The binder covers a surface of strands, loops and a short helical stretch on the 10 kDa chaperonin from Planctomycetota, where nonpolar side chains lie among acidic and basic ones.

Target sequence: MASSSTNKQGIEIVEPIGTRVLIRKDEDKKITKVGIHLPDKIEIPTLTGRIVAISMQIDRDEDYPIKQYDRILFNPKNGVPVDFEGDNRLFVIPVEDVVAVFRKEE

The starting design is a helical minibinder of 86 residues: DEEEIEELIEELEDEEDEDERKDARYNLRRGLRAMQQIRQSGGSSSSLRAKARQIIRDLREVKQASENIRRIYRRAADVFERMLNQ

This is the structural model for those sequences.
Amino acid sequence: MASSSTNKQGIEIVEPIGTRVLIRKDEDKKITKVGIHLPDKIEIPTLTGRIVAISMQIDRDEDYPIKQYDRILFNPKNGVPVDFEGDNRLFVIPVEDVVAVFRKEE
Amino acid sequence: DEEEIEELIEELEDEEDEDERKDARYNLRRGLRAMQQIRQSGGSSSSLRAKARQIIRDLREVKQASENIRRIYRRAADVFERMLNQ
Repeated sequence: MASSSTNKQGIEIVEPIGTRVLIRKDEDKKITKVGIHLPDKIEIPTLTGRIVAISMQIDRDEDYPIKQYDRILFNPKNGVPVDFEGDNRLFVIPVEDVVAVFRKEE
Repeated sequence: DEEEIEELIEELEDEEDEDERKDARYNLRRGLRAMQQIRQSGGSSSSLRAKARQIIRDLREVKQASENIRRIYRRAADVFERMLNQ
């Protein structure tokens, strides 16, 4: 009587757990070598990105003022990189490393 | 139908912004997974259905994406809502 019909292909996603969020970091801005030869050019890390998913714990907790799809400023130091389907800009970060959320008025 | 969502996912490949394509693919697949979970639970779990309604609402309210992606999100939300009501 238990008929579990699951798709053989399976739908795989990356879900953050605990007090974590899944984000996609914006691409770093690079000064192209063509036309620019400043020797102290360090790639300036882009500390902005987009929340791709939030954990269920955060979703249920109104004290966290973040939502899926928010654009954020974040601290990358404790991020765990996720290599998923060729997307290498995904990171799971602790929610305390979300520094700011860009907001628009309702 | 799941097939309609897969067609929408294929339409994402026409979007020039790689990040928006990847985000949209994730979001549509998240909706599909929510529907799969409801089917696996026999269709009556109120918490799973509430999660699906949240996903549908969020898709309709996205503002930080291109006009093409927002249109695809809205179409996907309509499909998911039909699936949820079945």

Every structure and outcome here comes from computation, with no binding measured. Each variant is compared with the reference, the best design so far, which is initially the starting design. Edits always name binder residues.

The first variant combines N27Q and D58Q. N27, in helix 2, rests against target Y69, and D58, in helix 3, grazes target Q68. The ranking is about level, so the reference stays. Q27 hydrogen-bonds to the target's Q68 and V52 backbone, and Q58 leans on the same Q68. A lost salt bridge between binder K22 and target D87 may offset these gains.

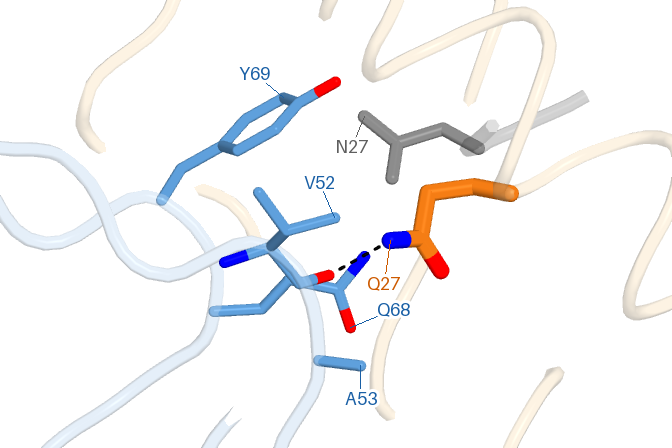
N27Q near target V52, Q68 and Y69, with the old side chain gray, the new one orange and target residues blue. Only one of the repeated predictions is pictured each time, with dashes for its possible hydrogen bonds; only those that persist from model to model count as bonds in the text.

D19L and R25N both change charged residues in helix 2. D19 lies against target R24 and pairs with target R89, while R25 pairs with target E85. This variant ranks lower. It has no reliable predicted pose, perhaps because neither leucine nor asparagine can form a salt bridge.

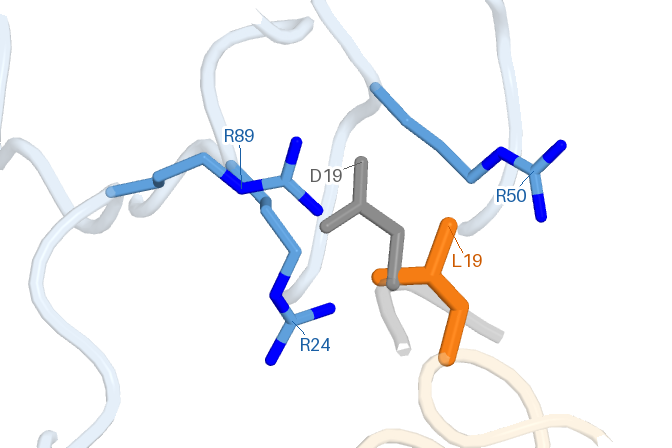
D19L with target R24, R50 and R89.

R25E reverses the charge facing target E85, and comes with Q64Y, at a loop residue that skims target R50, Y69, D70 and R71. The pair is predicted to diminish binding. The binder cannot be placed with confidence, so repulsion from target E85 and crowding by the tyrosine are only possibilities.

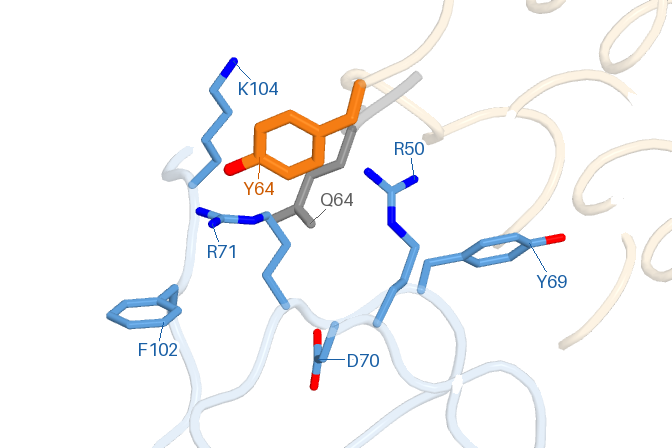
Q64Y with target R50, Y69, D70 and R71.

D19W and R25Y put aromatic rings where the reference has salt bridges to target R89 and E85. The design ranks lower, again without a dependable pose. Large neutral rings probably suit this charged patch poorly, though either edit could be responsible.

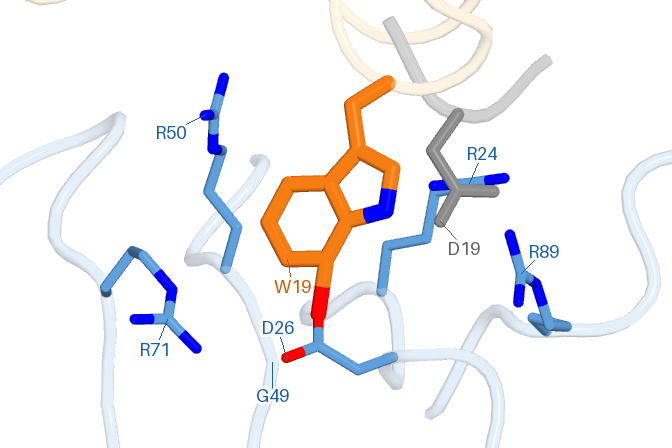
D19W among target R24, R50, R71 and R89.

Next come E20M, at a helix 2 residue with no lasting target contact, and D58H, at the aspartate that grazes target Q68. Together they are predicted to boost binding, and the variant becomes the reference. The backbone of M20 hydrogen-bonds to target Y69, and H58 hydrogen-bonds to target D59 and Q68. Replacing an acid near target D59 with a hydrogen-bond donor plausibly helps, but the two edits share the credit.

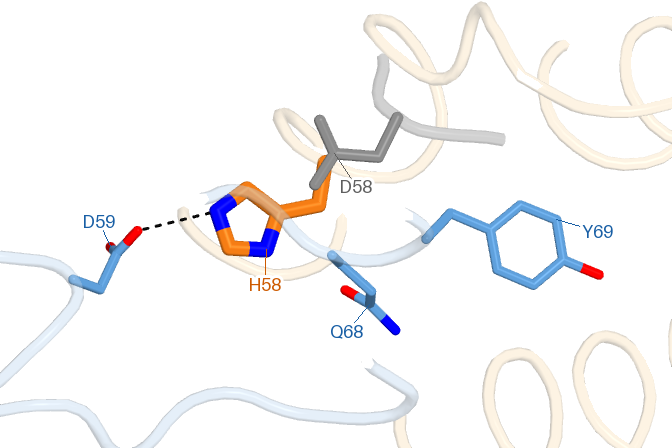
D58H beside target D59, Q68 and Y69.

K22L is paired with K51R. K22 sits against the like-charged target R24, and K51, in helix 3, pairs with target E15 and touches target M56. The result ranks lower. No trustworthy pose is available to explain it. Since arginine preserves the charge at 51, the likelier problem is leucine at 22, in polar surroundings that include target D87.

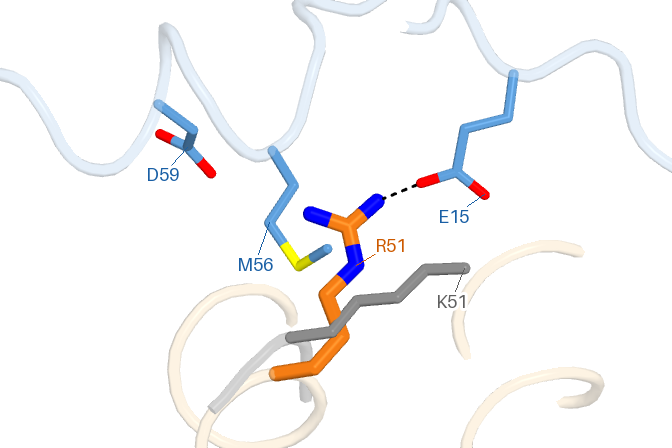
K51R near target E15, M56 and D59.

R25K shortens the side chain that pairs with target E85, and E61Q neutralizes a helix 3 residue that brushes target K67. Predicted binding is essentially unchanged, and neither edit is kept. Both new residues lack steady target contacts, but binder R29 takes over the pairing with target E85. That salt bridge apparently need not come from position 25.

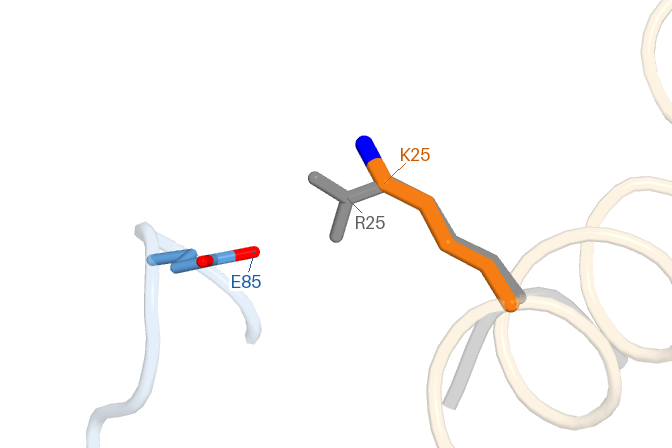
R25K and target E85.

The following variant carries R33V and Y73H. R33, in helix 2, lies over target I11 and I13 and hydrogen-bonds to the I11 backbone. Y73, in helix 4, touches and hydrogen-bonds to target Y69. This design ranks far higher and is the new reference. V33 still contacts both isoleucines, and H73 keeps both kinds of contact with target Y69. Binder M20 now settles on target R50 and Y69, and binder D23 forms a salt bridge with that arginine. Valine matches a nonpolar patch, and the two smaller side chains may let the binder seat better.

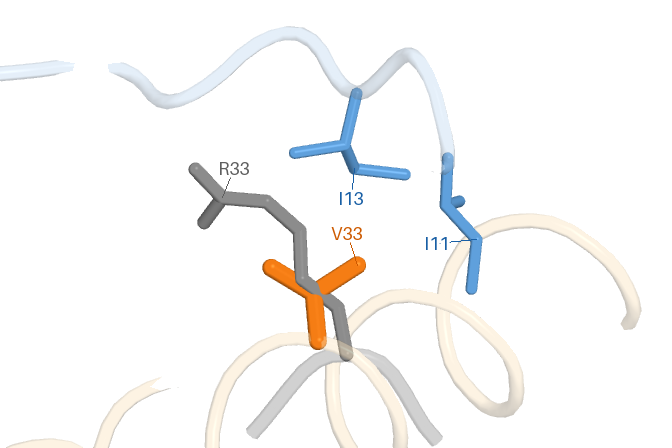
R33V against target I11 and I13.

K22R and K51R exchange lysines for arginines, one against target R24 and the other paired with target E15. The variant ranks alongside the reference and is set aside. R22 reaches target D87 for a salt bridge, while R51 only skims target E15 and M56. One charge pair seems to be traded for another.

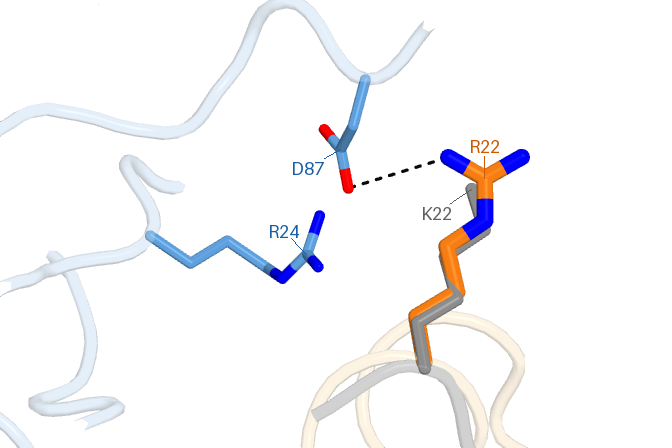
K22R with target R24 and D87.

A24L and S47L enlarge two small residues, one in helix 2 at the edge of target Y69 and one in helix 3 at the edge of target M56. They are predicted to diminish binding. Both leucines remain marginal contacts, and binder M20 comes away from target R50. The added bulk may disturb the fit without burying anything useful.

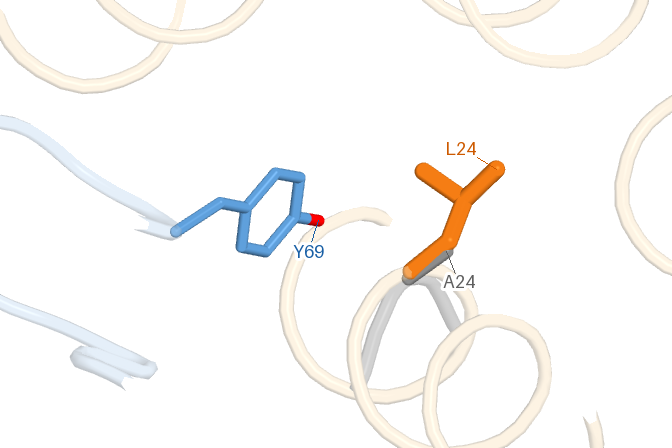
A24L next to target Y69.

K22R returns, this time with H73Y. K22 lies against target R24, and H73 touches and hydrogen-bonds to target Y69. The variant ranks far lower. R22 again pairs with target D87, but Y73 hardly reaches target Y69, and binder M20 and D23 lose their contacts with target R50. Since K22R was tolerated alongside K51R, the tyrosine is the main suspect, which suggests that histidine at 73 contributed to the earlier gain.

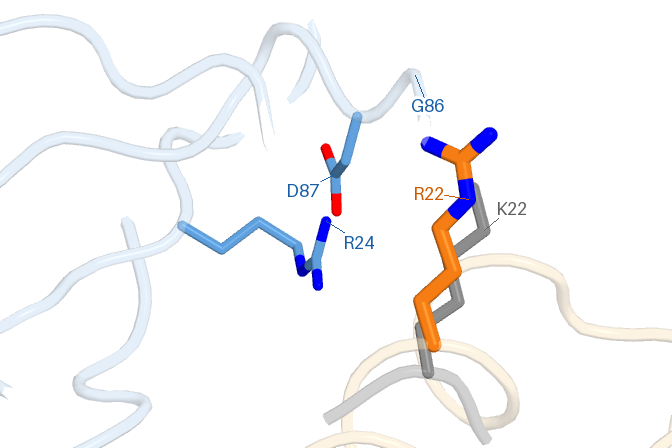
K22R near target R24, G86 and D87.

A50Y and H58Q both fall in helix 3. A50 is just within reach of target M56, while H58 rests on target I54 and Q68 and hydrogen-bonds to target D59. The ranking hardly moves, and the reference stands. Y50 lies on target M56 and R60, and Q58 keeps the bond to target D59. Glutamine appears able to stand in for histidine here, and the extra aromatic contact brings no evident gain.

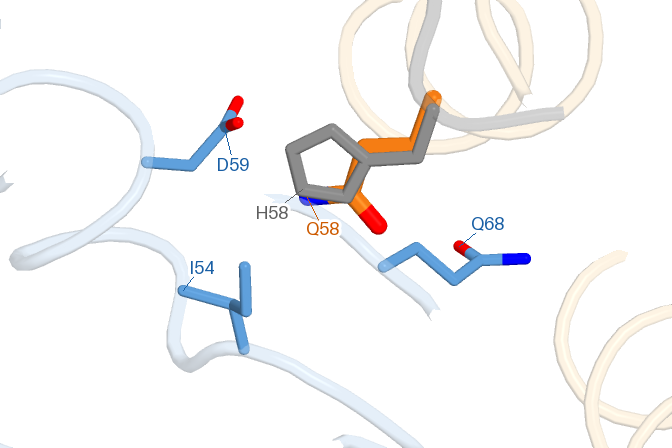
H58Q with target I54, D59 and Q68.

Y26M is combined with K51R. Y26, in helix 2, covers target I13, V14, L22, V52 and A53 and hydrogen-bonds to the V14 backbone, and K51 pairs with target E15. The combination ranks higher, and both edits are carried forward. M26 contacts target I13, V14, L22 and F84. R51 keeps the salt bridge, hydrogen-bonds to the target's I54 backbone and touches target M56. Binder R30 now bonds to the target's V14 backbone. Flexible methionine may fit this nonpolar patch better than a rigid ring, although the arginine could also contribute.

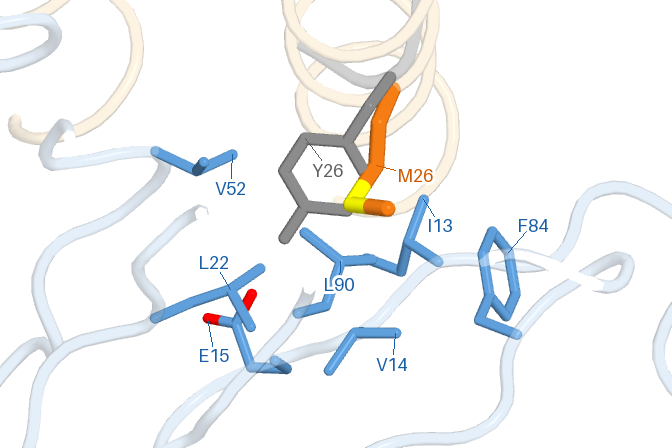
Y26M among target I13, V14, L22, V52 and F84.

D23S and R30K alter two well-connected residues of helix 2. D23 forms salt bridges with target R24 and R50. R30 lies on target I13, pairs with target E15 and bonds to the target's V14 backbone. A large drop in binding is predicted. The binder shifts, with S23 hydrogen-bonding to the target's Q68 and V52 backbone and K30 only brushing target I13 and I54. Serine lacks the charge, and lysine the branched hydrogen-bonding tip, that probably hold this helix in place.

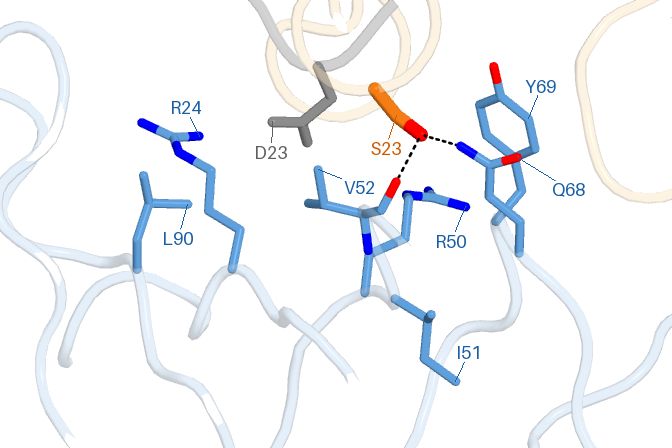
D23S near target R24, R50, V52, Q68 and Y69.

N27D and R30F come next. N27 hydrogen-bonds to the target's Y69 and V52 backbone, and R30 holds target V14 and E15 as before. This pair ranks far lower. D27 bonds to target Q68 and Y69 but loses the backbone bond, and F30 spreads over target I13, V14, E15 and A53 without polar bonds. Neither new side chain can ordinarily donate a hydrogen bond, which may matter more than the added packing.

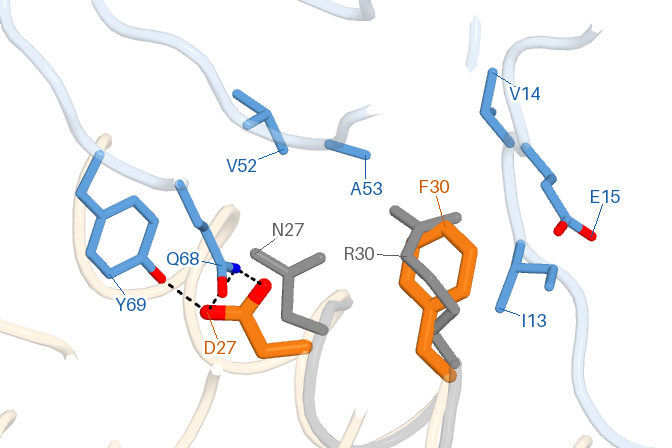
R30F and N27D with target I13, V14, E15, V52, Q68 and Y69.

A24E adds an acid at the edge of target Y69, and L32A trims a helix 2 residue that rests on target I11. The edits are predicted to diminish binding sharply. E24 hydrogen-bonds to target Y69, but binder H73 loses its own bond to that residue, and A32 no longer holds a target contact. Competition for the tyrosine and lost nonpolar cover could each contribute.

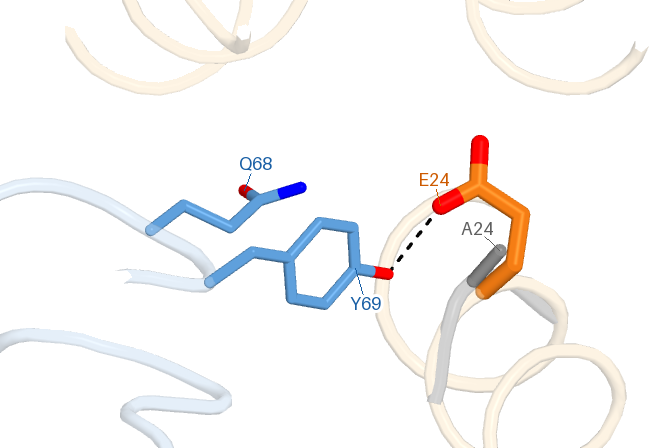
A24E beside target Q68 and Y69.

M20Q changes the residue lying on target R50 and Y69, and R57G removes a helix 3 salt bridge with target D59. The design ranks lower. Q20 makes only glancing contact with its neighbors, and G57 makes no steady contact. Lost packing, lost charge pairing and glycine's tendency to loosen a helix are all plausible causes.

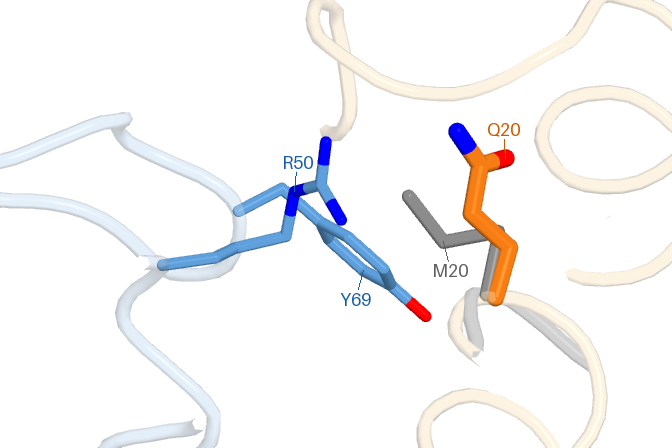
M20Q with target R50 and Y69.

The best design overall carries E20M, Y26M, R33V, K51R, D58H and Y73H. It ranks far higher than the starting design, and its interface is predicted with confidence.

Final sequence: DEEEIEELIEELEDEEDEDMRKDARMNLRRGLVAMQQIRQSGGSSSSLRARARQIIRHLREVKQASENIRRIHRRAADVFERMLNQ

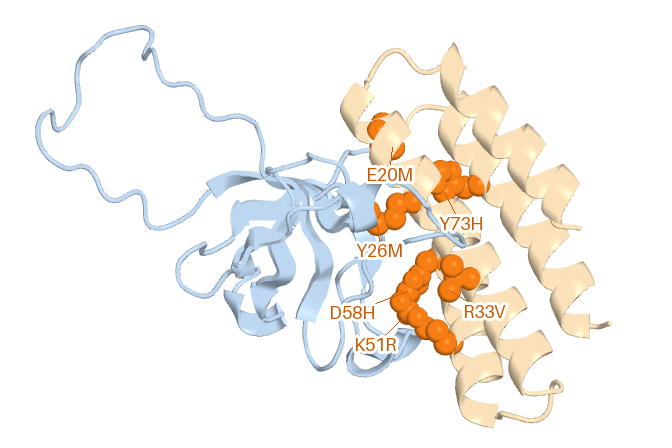
The final complex, with the target pale blue, the binder pale orange and side chains that differ from the start as orange spheres.

The predictions favor a binder whose helix 2 combines fitted nonpolar contacts with complementary charges. Methionine at 26 suits target I13, V14, L22 and F84, leucine at 32 and valine at 33 cover the patch around target I11, and methionine at 20 lies on target R50 and Y69. Aspartates at 19 and 23 meet the cluster of target R24, R50 and R89, while a basic residue at 22 can reach target D87. Arginines at 30 and 51 pair with target E15 and bond to the target's backbone.

Around target D59, Q68 and Y69, the favored side chains are hydrogen-bond donors: asparagine or glutamine at 27, arginine at 57, histidine or glutamine at 58, and histidine at 73. Because edits came in pairs, these individual preferences remain inferences. The predictions argue against neutralizing 19, 22 or 23, replacing R30, putting an acid at 27, enlarging A24, trimming L32 or restoring tyrosine at 73.